Engineer: Which surface of the target does this minibinder cover?

Analyst: Mainly the exposed face of a beta sheet, with its bordering loops, on large ribosomal subunit protein uL18 from the Microgenomates group. The binder lays two helices across it. All structures and outcomes here are computed predictions of that interface, not measurements.

Engineer: The target sequence is: MKKATKKTVKNYKRNRVVVFRSNQHIYVQIIDDSKGATLVSASDHEIKGTKNTEAQKLQETQKMQIARMVGKLLAEKAKKQKVGKAYFDRRGYKYHGRIKALAEGAREEGLDF

The starting binder is: SKEEIVKEAKEIRENYKRDSKRMSDFFSELLDYMLKSGKATEEQIIDEIDRAIKMLKKFKEEAINKLLYLKRKLQQ

In silico complex, binder last:
């Protein structure tokens, strides 16, 4: 059996998900802290509409649904760029509301953090 | 009414100012981090500056479009 070329080492601080949130906007990027470089980013300006059915099912506001979609878009881009494990840097934001929705959307779309 | 439209226009301006400053601060903190790390290349720093410019342009475009919409409502 061929050995993997290296063991997967859990280095949970290799990639960092950093969120910007204001009353009107949400923006997110993944940073490779080893190089200080942004790998992917996503913003609410890239969202063309919300899915009212999903919002009703999840009992989410329109802003929370937009945040969830931004998280899904981030994960989609991360997949295309083969971004590995990341961790969520809340930057002092509480884990609820739009921040939680963004994180859940990213996980639903397969981002590993 | 005219009063409501003027109030909305002032609110658009204040939201734009506040959000633009917050976004600028967000990117400034990242640029400081990149510089102090000693690991970021000039190209990576330029890329981050370009991202900041793109986001600030989007905030500006949004505010302008909202003001144009209000202008059209008064012209009717």
């Amino acid at each position: 059996m061929k050995k993997a070329t290296k063991k997967t080492v859990k280095n949970y601080k290799r990639n960092r998900v950093v969120v910007f949130r204001s009353n009107q906007h949400i923006y997110v990027q993944i940073i490779d802290d080893s190089k200080g470089a942004t790998l992917v980013s996503a913003s609410d300006h890239e969202i063309k509409g919300t899915k009212n059915t999903e919002a009703q099912k999840l009992q989410e506001t329109q802003k929370m649904q937009i945040a969830r979609m931004v998280g899904k878009l981030l994960a989609e881009k991360a997949k295309k760029q083969k971004v590995g494990k990341a961790y969520f840097d809340r930057r002092g934001y509480k884990y609820h509301g739009r921040i939680k929705a963004l994180a859940e959307g990213a996980r639903e779309e397969g981002l590993d953090f | 009414s005219k009063e409501e439209i003027v109030k909305e226009a002032k609110e658009i301006r204040e939201n734009y100012k506040r959000d633009s400053k917050r976004m600028s601060d967000f990117f400034s903190e990242l640029l400081d981090y990149m510089l102090k790390s000693g690991k970021a290349t000039e190209e990576q720093i330029i890329d981050e500056i370009d991202r900041a410019i793109k986001m600030l342009k989007k905030f500006k475009e949004e505010a302008i479009n909202k003001l144009l919409y209000l202008k059209r409502k008064l012209q009717q």

Where do its side chains sit?

Analyst: In the binder's first helix, Met23, Phe26 and Phe27 gather around the target's Phe20 and Tyr27, while Glu29 forms a salt bridge with target Arg91. In the second, Glu48 hydrogen-bonds to target Gln29 and Thr38, and Phe59 lies against target His25 and His45. Each design is compared with its parent, the best sequence up to that point.

Engineer: What happens with Arg22→Trp/Met23→Phe in the first helix?

Analyst: It ranks far worse, and the parent stays. Both original residues rest on target Phe20, with Met23 also reaching Tyr27, but the variant has no reliable binding position. Two rigid rings may crowd a patch that accommodates flexible chains, though neither swap is tested alone.

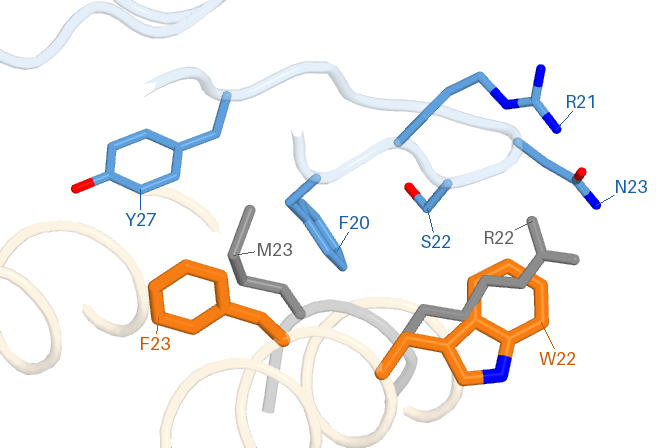
Arg22→Trp/Met23→Phe near target Phe20 and Tyr27, with old side chains gray, new ones orange and target residues blue. In every panel, a dashed line is a polar contact in that particular model; the description keeps to bonds found in a majority of the models.

Engineer: How about Tyr33→Asp/Lys58→Tyr, one in each helix?

Analyst: Predicted affinity is higher, making this the new parent. Binder Tyr58 meets target His25 as well as the His45 that lysine touched, plausibly because a broad ring suits these histidines. Binder position 33 gives up a hydrogen bond to the target's own Asp33 and brings a negative charge just within reach of target Lys10 and Arg16. Either swap could outweigh the contacts that loosen at binder Phe26, Leu30 and Met34.

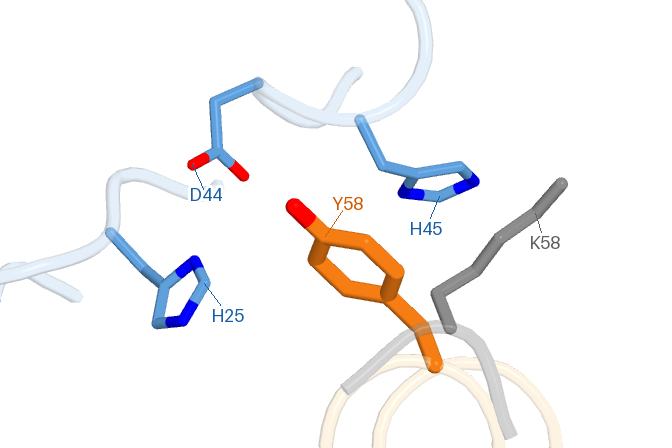
Lys58→Tyr beside target His25, Asp44 and His45.

Engineer: And Asp19→Phe/Lys39→Gln?

Analyst: That pair is predicted to be very harmful and is dropped. In the parent, first-helix Asp19 hydrogen-bonds to target Ser22, and loop residue Lys39 touches target Ser34. The variant cannot be placed with confidence. Phenylalanine cannot make that hydrogen bond, which may contribute.

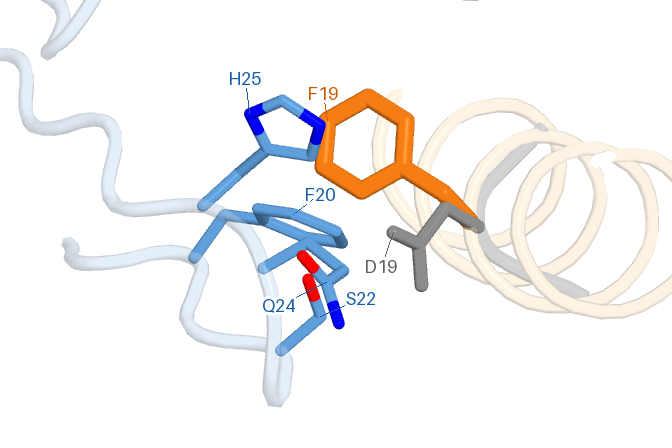
Asp19→Phe overlaid on the parent's pose, near target Ser22, Gln24 and His25.

Engineer: What does Phe26→Tyr/Gln44→Lys do?

Analyst: It is predicted to bind far worse, with no dependable pose, so the parent stands. Binder Phe26 nestles among target Val18, Val19, Phe20, Tyr27 and Arg91, where an added hydroxyl might lack room or a partner. Second-helix Gln44 normally touches target Ala37, and a positive charge there could also be unwelcome.

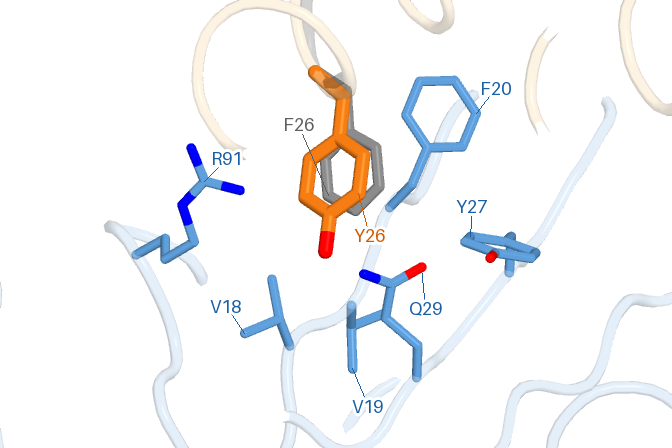
Phe26→Tyr superimposed on the parent's pose, among target Val18, Phe20, Tyr27 and Arg91.

Engineer: What about Ala40→Lys in the loop, with Glu48→Arg?

Analyst: Together they are predicted to be harmless but no improvement, so neither is kept. Binder Lys40 loses alanine's contact with target Gly36. Arg48 retains the hydrogen bond to target Thr38 and trades Gln29 for the backbone of Gly36, while binder Asp33 gains a salt bridge to target Arg16. Gains and losses may cancel.

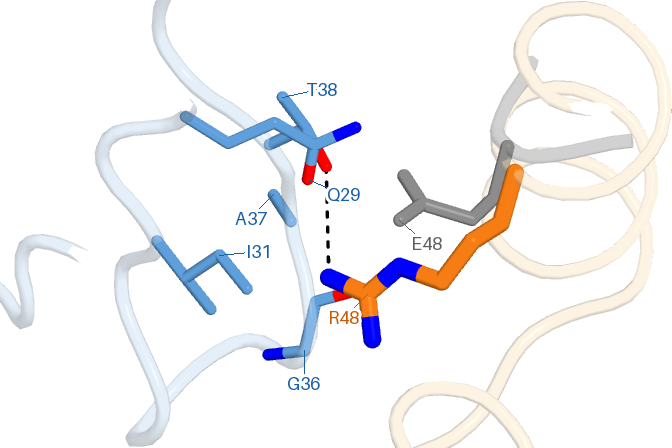
Glu48→Arg near target Gln29, Gly36 and Thr38.

Engineer: Suppose the first helix takes Phe27→Leu/Met34→His.

Analyst: The design ranks worse and is set aside. Binder Phe27 lies against target Tyr27, a contact leucine fails to hold. His34 engages more than methionine did, hydrogen-bonding to the target's Gly36 backbone and touching Ala37, and binder Asp33 again pairs with target Arg16. The lost aromatic contact may matter more than these additions.

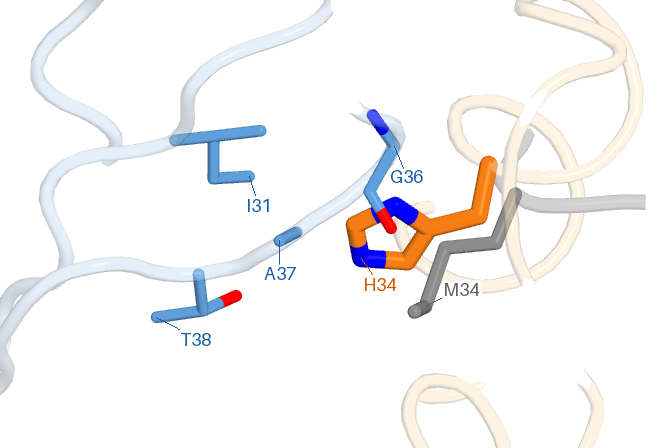
Met34→His alongside target Gly36 and Ala37.

Engineer: How does Leu30→Gly/Glu48→Lys fare?

Analyst: Predicted affinity is much lower, and the parent remains. No credible complex emerges. Binder Leu30 only grazes target Val18, Gln29, Ile31 and Arg91, but glycine removes that cover and tends to destabilize helices. Lys48 replaces the partner of target Gln29 and Thr38. Since a design with arginine there held up, glycine is the likelier suspect.

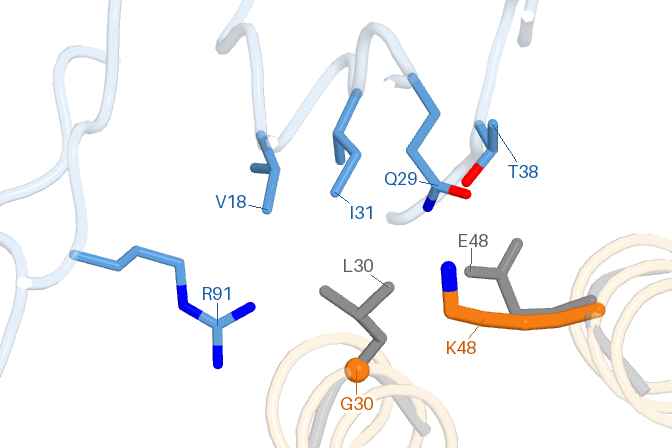
Leu30→Gly/Glu48→Lys placed on the parent's pose, near target Gln29, Ile31 and Thr38.

Engineer: And Arg18→Glu/Lys66→Gln, one per helix?

Analyst: These swaps are predicted to be helpful, and both carry forward. Binder Gln66 hydrogen-bonds to target Gln24, which lysine only brushed. Position 18 makes no lasting contact either way. Elsewhere, binder Asp33 forms salt bridges with target Lys10 and Arg16, and Leu30 settles against target Ile31. Shedding positive charge may also suit a target so rich in lysine and arginine.

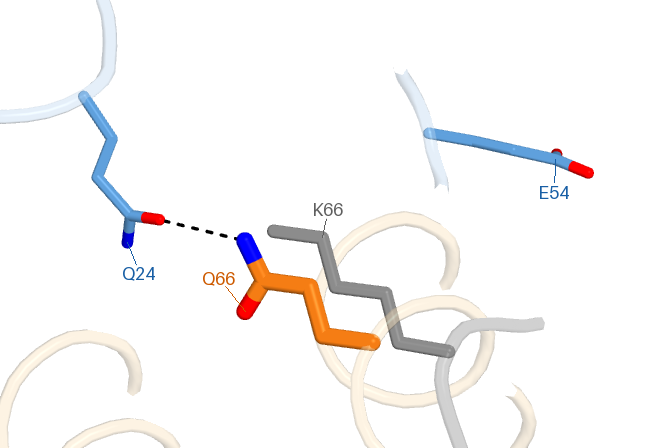
Lys66→Gln near target Gln24 and Glu54.

Engineer: What comes of Arg22→Glu/Ala40→Ser?

Analyst: It ranks better and becomes the parent. Binder Glu22 still touches target Phe20, though arginine's hydrogen bonds to Tyr93 and the Arg21 backbone disappear. In the loop, Ser40 turns a simple contact with target Gly36 into a hydrogen bond to its backbone. Binder Asp19 picks up target His25, while binder Asp33 releases Arg16. The serine hydroxyl is a plausible source of the gain, but it isn't isolated.

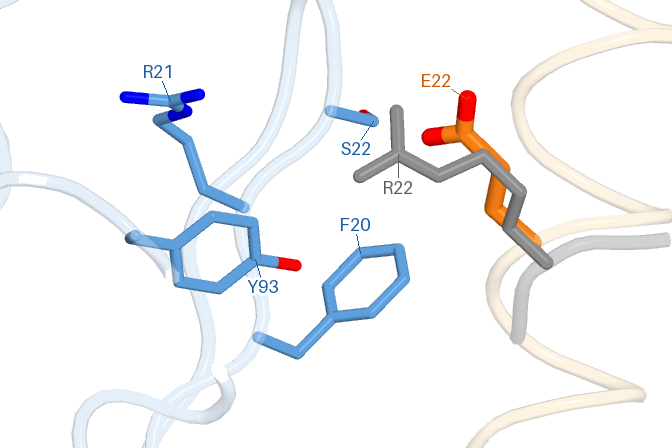
Arg22→Glu beside target Phe20, Arg21 and Tyr93.

Engineer: Does Lys39→Leu/Tyr69→Gln matter?

Analyst: Predicted affinity is about the same, so the parent is retained. Binder Leu39 touches target Ser34 just as lysine did. Gln69, late in the second helix, lets go of target Glu54, while binder Tyr58 adds a hydrogen bond to target Asp44. Both swapped positions seem fairly forgiving.

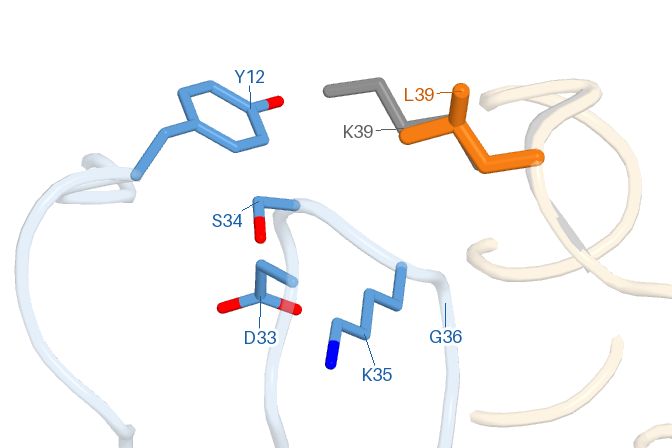
Lys39→Leu by target Ser34 and Lys35.

Engineer: What about Arg51→Glu/Glu62→Leu in the second helix?

Analyst: This design is predicted to bind worse and isn't adopted. Binder position 51 leaves target Thr38 and gains hydrogen bonds to Tyr27 and Ser41. Leu62, however, cannot reproduce glutamate's hydrogen bond to target His25 and merely skims it and Gln24. Binder Leu30 also slips off target Ile31. The His25 bond may be worth more than the new ones.

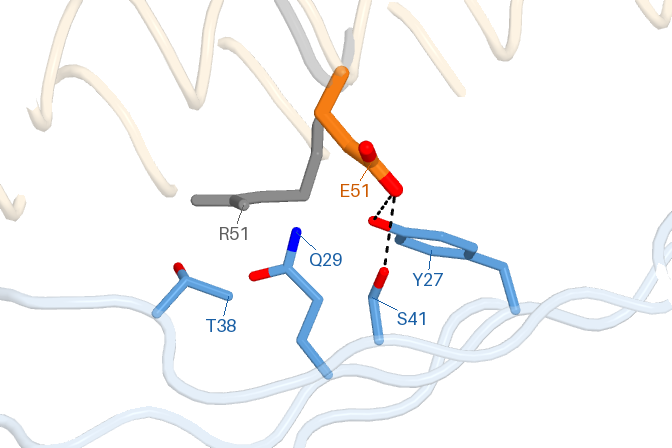
Arg51→Glu among target Tyr27, Thr38 and Ser41.

Engineer: And Asn15→Gln/Glu22→Lys in the first?

Analyst: It ranks level with the parent, which stays. Binder position 15 still touches target Gln24, and 22 still touches Phe20, although binder Phe59 loses its contact with that ring. Arginine, glutamate and lysine at 22 all reach Phe20, suggesting that the flexible stem matters more than the charge.

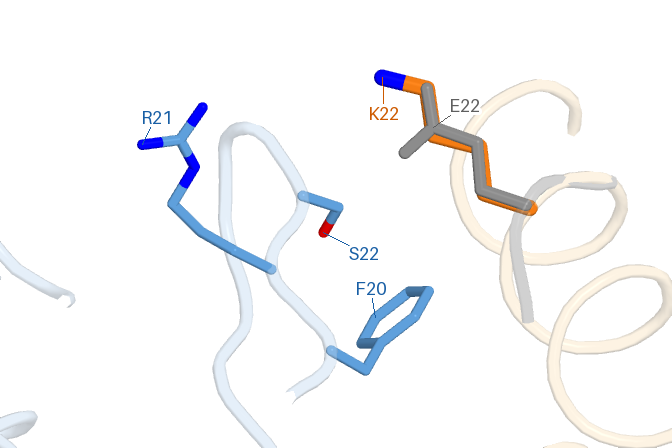
Glu22→Lys next to target Phe20, Arg21 and Ser22.

Engineer: How does Phe26→Glu/Glu48→Ser do?

Analyst: It ranks far worse, lacks a trustworthy pose and is discarded. Glu26 would put a charge where the binder's ring meets target Val18, Phe20 and Tyr27, probably a costly burial despite nearby Arg91. Ser48 is likely too short to bridge target Gln29 and Thr38 as glutamate does.

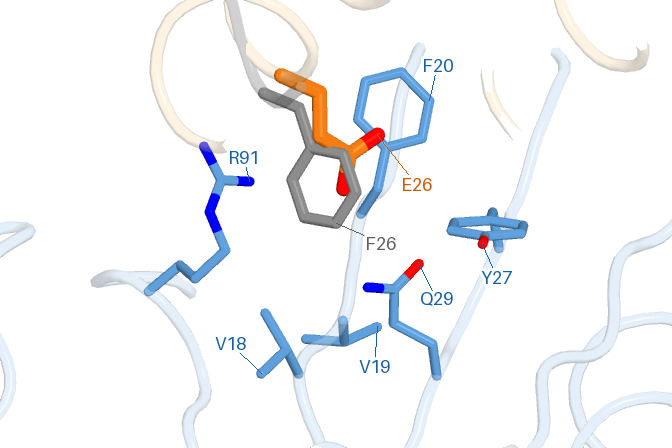
Phe26→Glu modelled onto the parent's pose, among target Val18, Phe20, Tyr27 and Arg91.

Engineer: What follows from Met23→Pro/Phe59→Ile?

Analyst: Lower predicted affinity, so the parent holds. Binder Pro23 keeps target Phe20 but loses Tyr27, and Ile59 keeps His25 but loses Phe20. Binder Glu22 and Met55 also lose contacts, while Glu18 and Asp19 gain some around target Asn23 and Gln24. Proline may distort the first helix, and both smaller side chains cover less of the aromatic patch.

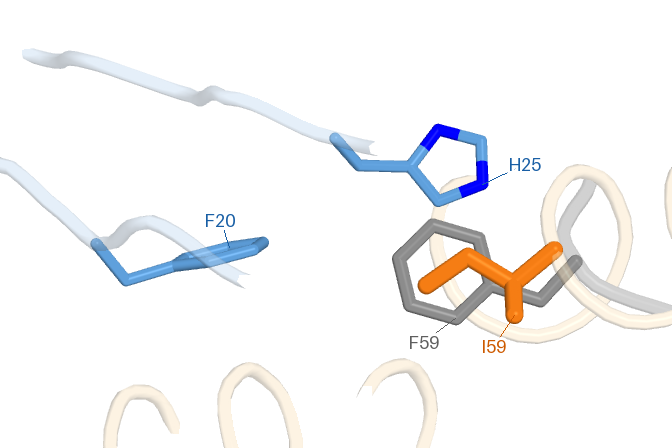
Phe59→Ile near target Phe20 and His25.

Engineer: And Arg51→Tyr/Tyr69→His?

Analyst: The pair is predicted to be strongly harmful and is left behind. Binder Tyr51 touches target Thr38 as arginine did, and His69 loses target Glu54. Binder Glu18 gains contacts with target Ser22 and Asn23, while Asp19 leaves His25. These shifts don't explain so large a drop. Losing Tyr69 was tolerated earlier, which tentatively points to Tyr51.

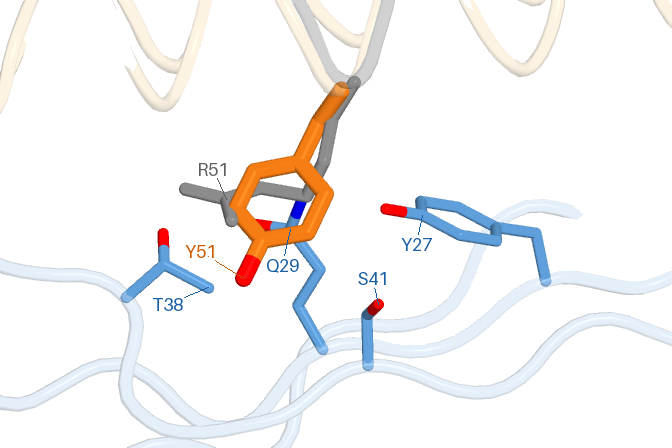
Arg51→Tyr near target Tyr27, Gln29 and Thr38.

Engineer: What about Phe26→Leu/Lys73→Phe?

Analyst: It ranks worse, leaving the parent in place. Binder Leu26 still reaches target Tyr27 and Arg91 but no longer Val18 or Phe20. Position 73, near the binder's end, stays out of steady contact with either side chain. Leucine seems to preserve the hydrophobic character without filling the site.

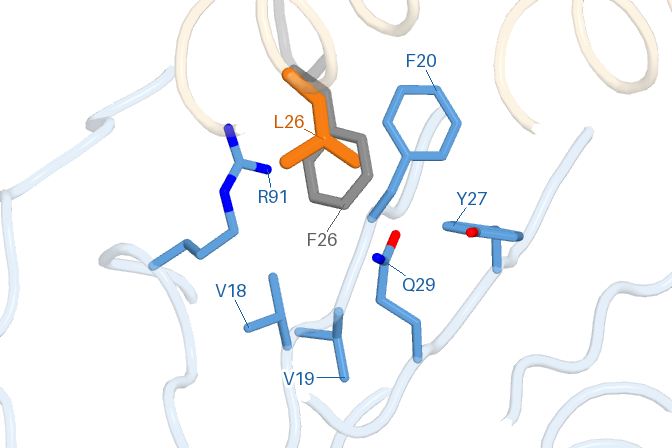
Phe26→Leu among target Val18, Phe20, Tyr27 and Arg91.

Engineer: Which design is best overall?

Analyst: The one carrying Arg18→Glu/Arg22→Glu/Tyr33→Asp/Ala40→Ser/Lys58→Tyr/Lys66→Gln. It ranks far better than the start, with a confidently predicted interface, although Gln66's hydrogen bond does not persist in it.

Its sequence is: SKEEIVKEAKEIRENYKEDSKEMSDFFSELLDDMLKSGKSTEEQIIDEIDRAIKMLKYFKEEAINQLLYLKRKLQQ

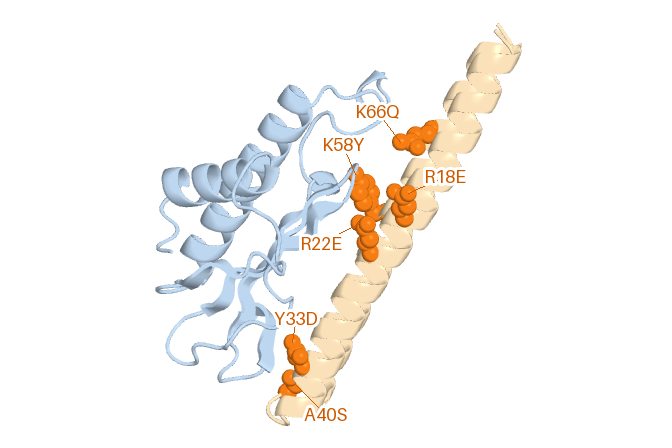
The whole final complex, with the target pale blue, the binder pale orange and side chains that differ from the start as orange spheres.

Engineer: So what does this target want from a binder?

Analyst: The predictions favor a hydrophobic center over target Val18, Phe20 and Tyr27, supplied by binder Met23, Phe26, Phe27 and Phe59. Position 26 looks especially demanding, since designs with tyrosine, glutamate or leucine there all rank worse. Beside that center, they favor Tyr58 against target His25 and His45.

Around the rim, they favor polar partners: binder Asp19 for target Ser22, Glu62 for His25, Glu48 for Gln29 and Thr38, and Ser40 for the Gly36 backbone. Acidic Glu29 and Asp33 meet target Arg91 and Lys10, and every improving design also makes the binder more negative. Binder positions 15 and 39 accept alternatives, as does 22 among flexible side chains.

The predictions argue against glycine or proline within the first helix, shrinking the central aromatics, and adding rings at 19, 22, 23 or 51. Because all swaps come in pairs, each single-position preference remains an inference.